The binder covers a surface of the 6-hydroxypseudooxynicotine dehydrogenase complex subunit alpha that includes a helix bearing both hydrophobic side chains and arginines, a neighboring strand, and the basic loop that follows that strand.

Target sequence: MKAAPFAYVRPATLDDVLAELAGGDGKVLAGGQSLVPVLAMRLGRPGTLVDITAVPALASATVEKDGYRVGAAVRQRAVEHDPAARAVPLIGMAMPFVGHRELRSRGTVCGSLAHADPAAELPAVACCLDARVELAGPAGRRTVPATEFVTGAMSTAAGPEDLVVSVTFPAAAAGEGYGFAEIARRHGDFALAGVVTRVRVGPGGAVTDARLTGFGVSDRPVTRDVTGLFDAGETEHDLRPATAALAEEVVDTGGDTHGSTGYRRRLFGVLAARELSRGLRRARDRRETA

Starting minibinder, 90 residues: SKEDDKFFEAYLDLFEKLQILILAAMKLGEEKGAEKLRKVYEKAFKLFEKGMKNPKLIVYFDDVLKKAIDIYRKYVLANHPDHTPEFMLN

In silico complex, binder last:
């Protein structure tokens, strides 16, 4: 079979992209006319492929007033090599774990968010940083926090006629430090347990705010304010009892009854304590470079 | 228990060191070294799974790490001698 029955369009404007999606059977494609025969072989149902790469506003990633804004057509590998992404240290920490190098050349940052895999790294980074997701649809444009955008396994606030236009990651500020870690069966596989942390300190170095997002452990990224956990102390050892208790709360085994929850909780608890302590040290270091 | 915590901490230390070596090899374009290091990571994970039932297997951690360091020296440091990770400088 050389071609499947499907339509391909490449609109030049956002309005024309939205018009093509309005029927509900369009699929967003972020480039790759050379991939059309492969995609046609994989689609079980014919429809319209809507290539968004001709819309300039969707094809850029830039540091703006409110953070690093990544348009819907921007590839993961482009962000990986973008010096401007250094404004968001967690991107550089997470991106090497996102799939394989070949997949990062094809996948987009916004596509990862829209796919909403419970073990995916970029949705978890977005949630931890309180990144803003811009949607465009029949009712106009709207912006939602990443924690409200992901609503369950493979489920988001975007309807079938909505386009994820961009995501904006807050840029690192003085006194902020980050942590990222995951364990998988194989390097590059989805995480069995993963953590993302952000720790903020005041001028004197005391913790003023801390967030942790767990991934690979529930049907969605699980984000918690963990500022109070530092009452136990600042080292990995000091934090361990509190993060063990947190792991009991956030690690959910809904579909897994074979005991894998137990060691995943232990992995999560140790990873969380480690990355909170590291986040604090890095926050204090960043305070000095402001 | 305290013994279980030490076991998990030791494995996470091993995994982290293996990840450091894999990511460095990948970043430097040493794909043959990276492939060999990923296989060591898979072996380490199988050792971790077995160690859940037999914690005495912790004695093999040093052997796994030593193998990974030898691969990194041979396939990465040979062409990038200034890229020795901090944990290898002890």
């Amino acid at each position: 079979m050389k071609a499947a029955p499907f339509a391909y369009v490449r609109p030049a404007t956002l309005d024309d992209v939205l018009a093509e999606l309005a029927g509900g059977d369009g699929k967003v494609l972020a480039g790759g006319q050379s991939l059309v025969p492969v995609l046609a072989m994989r689609l079980g149902r014919p429809g319209t492929l809507v290539d968004i790469t001709a819309v300039p506003a969707l094809a850029s990633a830039t540091v703006e007033k409110d953070g690093y804004r990544v348009g819907a057509a921007v590839r993961q590998r482009a962000v990986e090599h973008d010096p401007a992404a250094r404004a968001v240290p967690l991107i550089g920490m997470a991106m090497p774990f996102v799939g394989h190098r070949e997949l990062r050349s094809r996948g987009t940052v916004c596509g990862s968010l829209a796919h909403a895999d419970p073990a995916a790294e970029l949705p978890a980074v977005a949630c931890c940083l309180d990144a803003r997701v811009e949607l465009a649809g029949p009712a106009g444009r709207r912006t939602v926090p990443a924690t409200e955008f992901v609503t369950g396994a493979m489920s988001t606030a975007a309807g079938p006629e909505d386009l994820v236009v961009s995501v904006t990651f807050p840029a690192a500020a003085a006194g902020e430090g980050y942590g990222f870690a995951e364990i998988a069966r194989r390097h590059g596989d989805f995480a069995l347990a993963g953590v993302v942390t952000r720790v903020r300190v005041g001028p004197g170095g005391a913790v003023t705010d801390a967030r942790l997002t767990g991934f690979g452990v529930s049907d969605r990224p699980v984000t918690r304010d963990v500022t109070g956990l530092f009452d136990a102390g600042e080292t990995e050892h000091d934090l361990r009892p509190a993060t063990a208790a947190l792991a009991e709360e956030v690690v959910d085994t809904g579909g897994d009854t074979h005991g894998s929850t137990g060691y995943r909780r232990r992995l999560f608890g140790v990873l969380a304590a480690r990355e909170l302590s590291r986040g604090l040290r890095r926050a204090r270091d960043r305070r000095e470079t402001a | 228990s305290k013994e279980d915590d030490k076991f998990f901490e030791a494995y996470l230390d091993l995994f982290e060191k293996l990840q450091i070596l894999i990511l460095a090899a990948m970043k430097l374009g040493e794909e043959k070294g990276a492939e060999k290091l990923r296989k060591v990571y898979e072996k380490a994970f199988k050792l971790f799974e077995k160690g859940m039932k037999n914690p005495k297997l912790i004695v093999y951690f040093d052997d796994v790490l030593k193998k990974a360091i030898d691969i990194y020296r041979k396939y990465v440091l040979a062409n990038h001698p200034d890229h020795t990770p901090e944990f290898m400088l002890n």

All structures are computed, as is every gain, loss or retention of binding, and none is measured. Each mutant is made from, and compared with, the current lead, initially the starting design.

Arginine in place of binder Gln19, in helix 1, makes for a worse predicted binder. Both side chains lie against target Phe97 and hydrogen-bond to the backbone of target Glu182, but the salt bridge between binder Glu31 and target Arg101 is lost. The longer, charged residue may be accommodated only at the expense of that pairing.

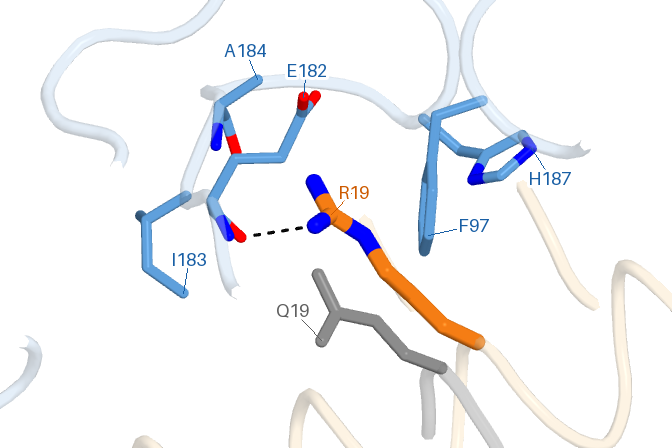
Arginine (orange) in place of binder Gln19 (gray), with target residues including Phe97 and Glu182 in blue. Throughout, dashed lines are the polar contacts of just the one model drawn; the discussion ignores those that don't recur across predictions.

With valine in place of binder Phe8, in helix 1, predicted binding surpasses that of the current lead. Valine gives up the ring's contact with target Tyr263 but keeps Arg266 and Leu267. Binder Asp4, Glu9 and Phe15 gain packing against target Arg266, Val270 and Glu182, respectively, while binder Phe45 leaves target Ala184. The smaller residue may let the helix settle closer, and it is carried forward.

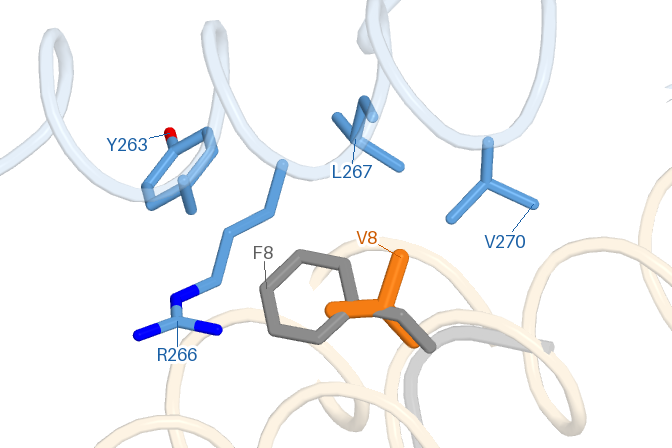
Valine in place of binder Phe8, with target Tyr263, Arg266, Leu267 and Val270.

The mutant with asparagine in place of binder Asp5 is essentially unchanged in modelled binding. This helix 1 position loses its salt bridge to target Arg240 and now only grazes it. Binder Phe45 regains target Ala184 as binder Phe15 loses target Glu182. The salt bridge appears dispensable, and the current lead stands.

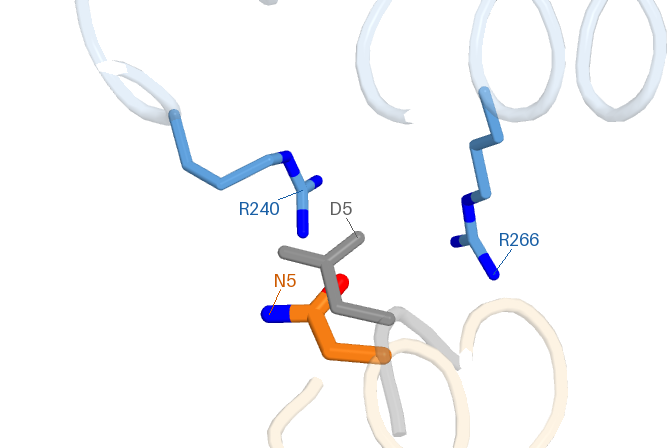
Asparagine in place of binder Asp5, with target Arg240 and Arg266.

Asparagine in place of binder Phe15, in helix 1, is predicted to favor binding. The ring rests on Glu182 and Ile183 of the target strand, whereas asparagine touches only Ile183, and binder Glu9 also loses target Val270. A small polar residue may suit this strand, although the contacts do not explain the gain. Asn15 joins Val8 in the current lead.

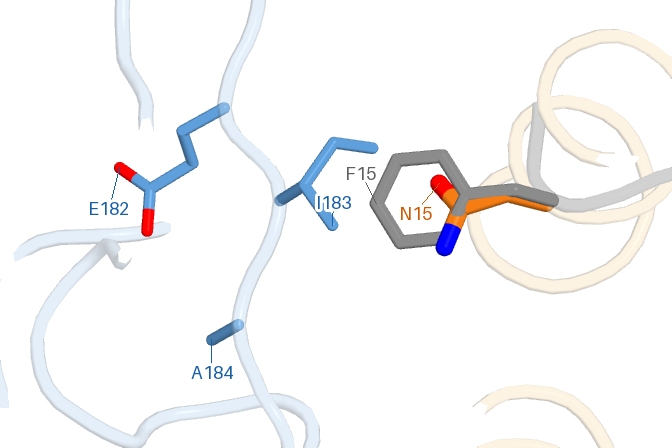
Asparagine in place of binder Phe15, with target Glu182, Ile183 and Ala184.

Tyrosine in place of binder Lys43 yields a binder of about the same predicted strength. Neither residue makes a lasting target contact from this helix 2 position, which probably explains the indifference. Lysine stays.

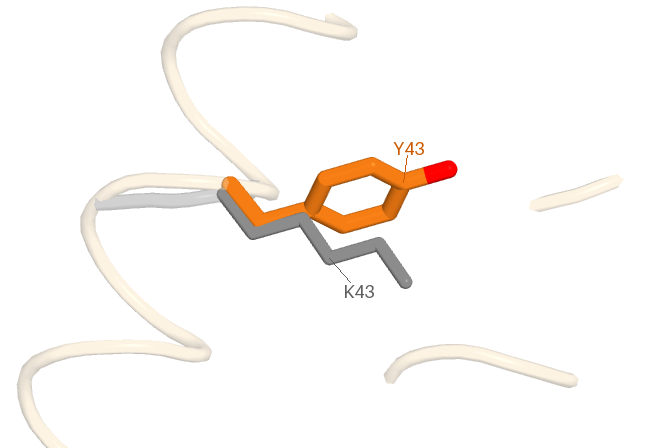
Tyrosine in place of binder Lys43, with no target residue near enough to show.

With valine in place of binder Phe45, in helix 2, computed binding falls far behind that of the current lead. Phenylalanine reaches target Ile183, Arg185, Leu192 and Tyr263, while valine reaches only Arg185. Binder Arg38, Tyr41 and Met52 also lose packing against target His187, Arg185 and Tyr263, respectively, although binder Gln19 gains His187. Valine seems too short to span this site and hold helix 2 in place, so Phe45 is kept.

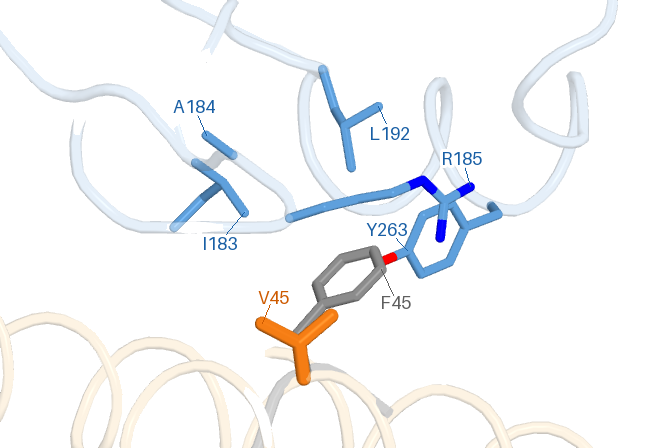
Valine in place of binder Phe45, with target Ile183, Arg185, Leu192 and Tyr263.

The mutant with aspartate in place of binder Ser1 shows little change in predicted binding. The terminal serine only brushes target Arg266, and aspartate finds no stable partner despite its complementary charge. The mutation is not retained.

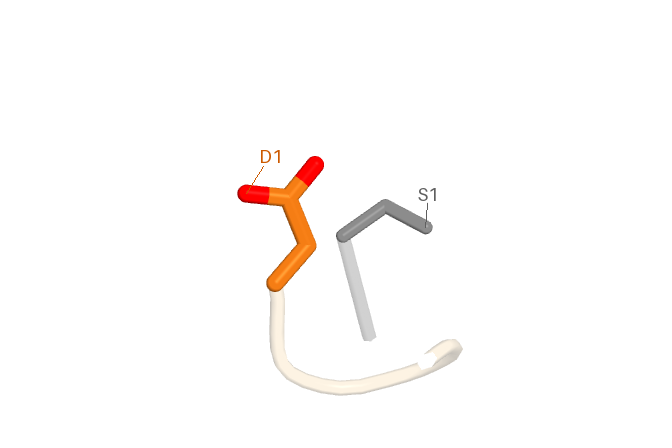
Aspartate in place of binder Ser1, with no target residue near enough to show.

Aspartate in place of binder Phe45 strongly disfavors binding in the model. It keeps contact with target Arg185 and adds a salt bridge to it, but abandons Ile183, Leu192 and Tyr263. Binder Val8 and Arg38 lose target Leu267 and His187, respectively, and binder Glu49 loses its hydrogen bond to Tyr263, while a backbone hydrogen bond appears between binder Glu9 and target Arg274. A charge pair apparently cannot replace the ring's nonpolar bulk, and Phe45 again remains.

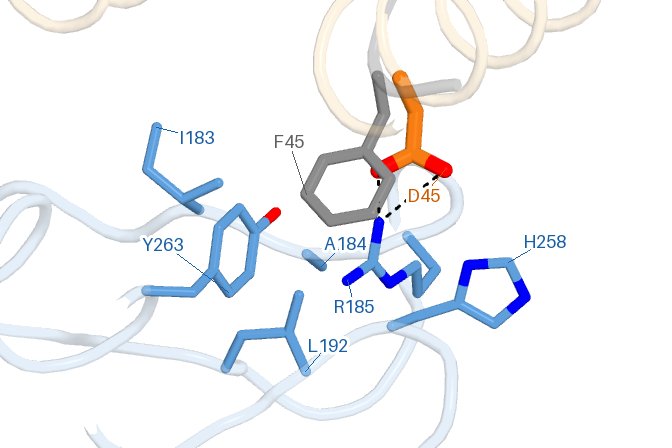
Aspartate in place of binder Phe45, with target Ile183, Arg185, Leu192 and Tyr263.

Serine in place of binder Arg38, in helix 2, makes for a comparable predicted binder. Arginine lies against target His187, which serine scarcely reaches, and the salt bridge from binder Glu42 to target Arg186 disappears. These loop contacts seem to contribute little. The current lead is unaltered.

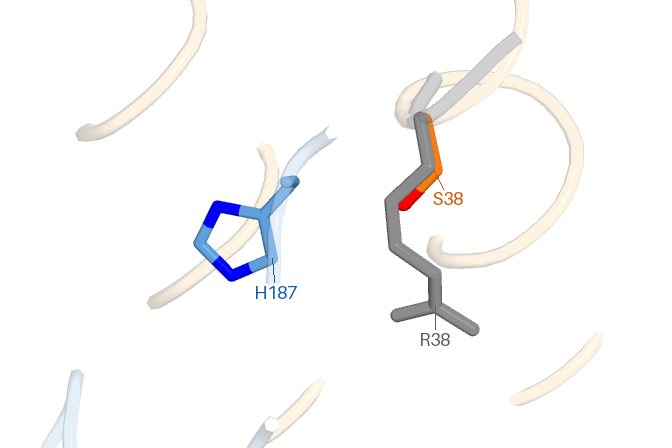
Serine in place of binder Arg38, with target His187.

With arginine in place of binder Glu9, in helix 1, expected binding resembles that of the current lead. A like-charge approach to target Glu236 becomes a salt bridge, yet no benefit follows, perhaps because water screens these charges. Glu9 stays.

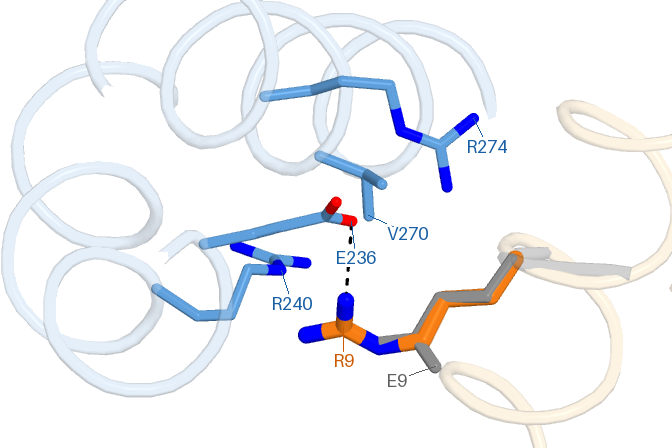
Arginine in place of binder Glu9, with target Glu236, Arg240, Val270 and Arg274.

The mutant with lysine in place of binder Arg38 is effectively unchanged in computed binding. Both long, basic side chains rest against target His187, consistent with a conservative exchange. It is not adopted.

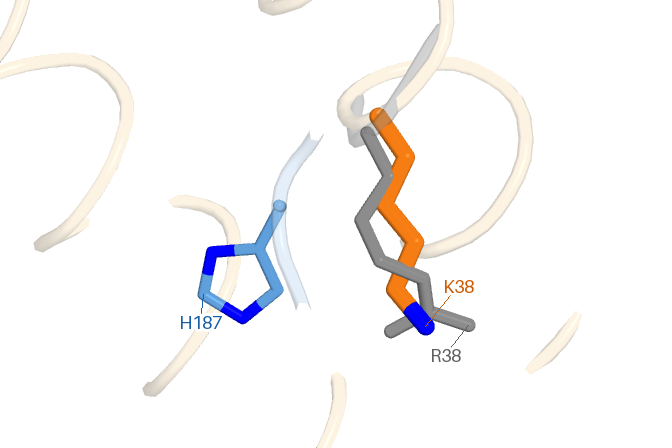
Lysine in place of binder Arg38, with target His187.

Valine in place of binder Leu12, in helix 1, is predicted to favor binding. It keeps target Ile183 and Val270 and releases Leu267 and Leu271. Binder Glu9 trades its proximity to target Glu236 for a salt bridge with Arg240 and packing against Val270, and binder Tyr11 gains target Ile183 as binder Phe45 loses it. As at binder position 8, less bulk may improve the fit of neighboring residues. Val12 enters the current lead.

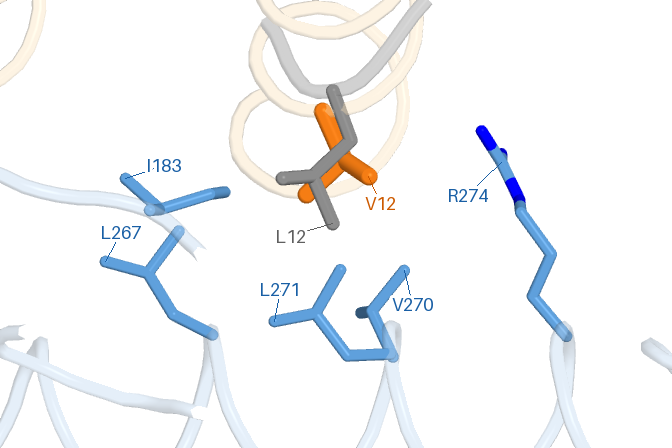
Valine in place of binder Leu12, with target Ile183, Leu267, Val270 and Leu271.

Lysine in place of binder Arg38, now alongside Val12, gives a binder of similar predicted strength. Contact with target His187 is again preserved, and arginine is kept.

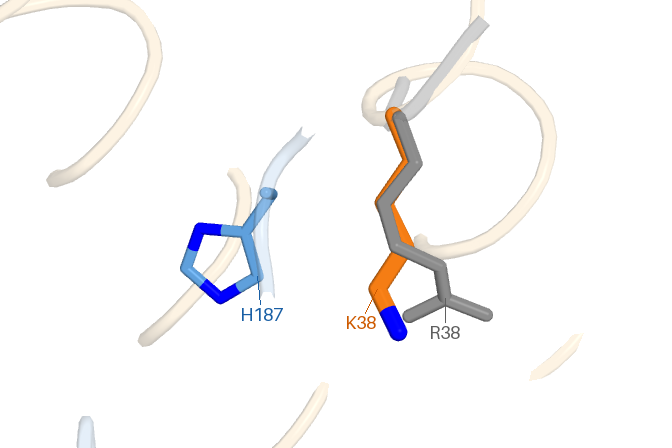
Lysine in place of binder Arg38, shown with target His187.

With serine in place of binder Ile22, in helix 1, modelled binding is close to that of the current lead. Isoleucine's packing against target His187 dwindles to a glancing contact, possibly tolerated because other binder residues also touch that histidine. Ile22 remains.

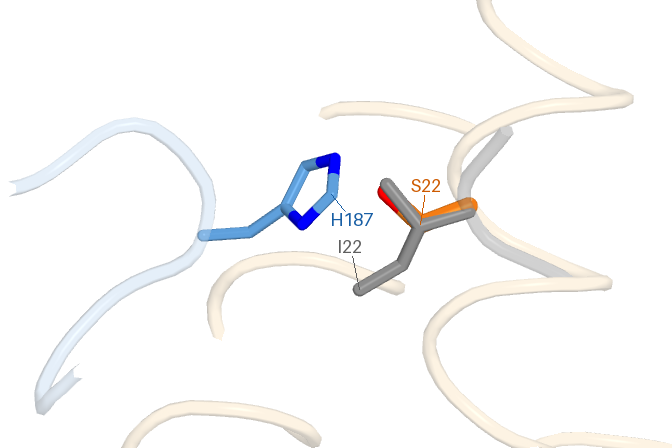
Serine in place of binder Ile22, with target His187.

The mutant with arginine in place of binder Glu9, this time with Val12 present, is about unchanged in predicted binding. The salt bridge to target Arg240 goes while packing against Val270 persists, suggesting that charge matters little here. The mutation is set aside.

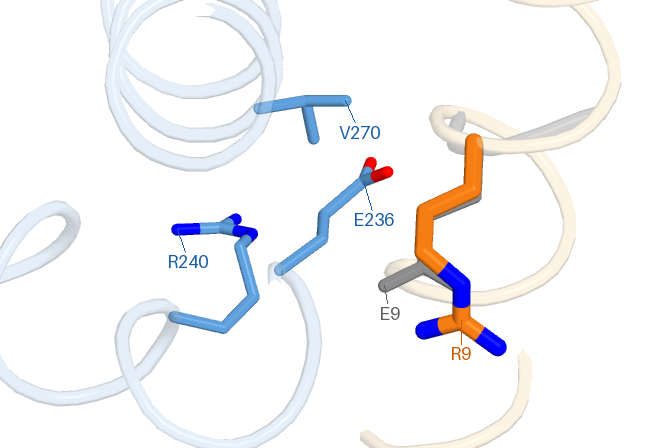
Arginine in place of binder Glu9, with target Glu236, Arg240 and Val270.

Tyrosine in place of binder Ser1 has a neutral influence on computed binding. A marginal contact with target Arg266 gives way to packing against Arg240 and Pro241, but contacts from a presumably mobile terminus may be worth little. Serine is retained.

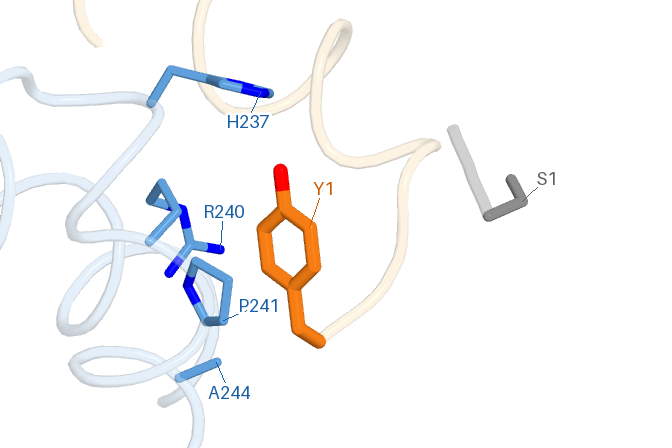
Tyrosine in place of binder Ser1, with the previous binder overlaid on the new pose and target His237, Arg240, Pro241 and Ala244 shown.

The best design of the series carries Val8, Asn15 and Val12. It is predicted to bind far better than the starting design, and its interface is modelled with confidence.

Final sequence: SKEDDKFVEAYVDLNEKLQILILAAMKLGEEKGAEKLRKVYEKAFKLFEKGMKNPKLIVYFDDVLKKAIDIYRKYVLANHPDHTPEFMLN

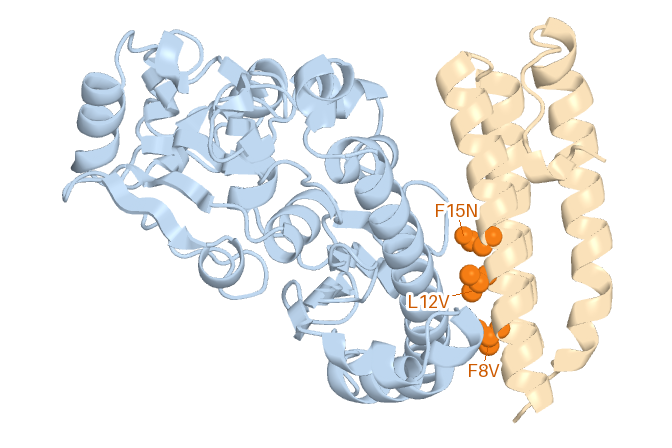
The final complex, with the target pale blue, the binder pale orange and side chains that differ from the start as orange spheres.

Against this target, the predictions favor a large hydrophobic side chain at binder position 45, where phenylalanine meets target Arg185, Leu192 and Tyr263, with binder Phe48 and Met52 also covering Tyr263. On helix 1 they favor compact residues: valine at positions 8 and 12 against the target helix, and asparagine at 15 beside target Ile183. Binder Asp4, Asp13, Glu16, Glu31 and Glu49 pair with target arginines, although no mutant tests them individually. Binder positions 1, 5, 9, 22, 38 and 43 tolerate the replacements tried. The predictions disfavor the bulkier starting residues at 8, 12 and 15, arginine instead of glutamine at 19 and, most strongly, a small or acidic side chain at 45.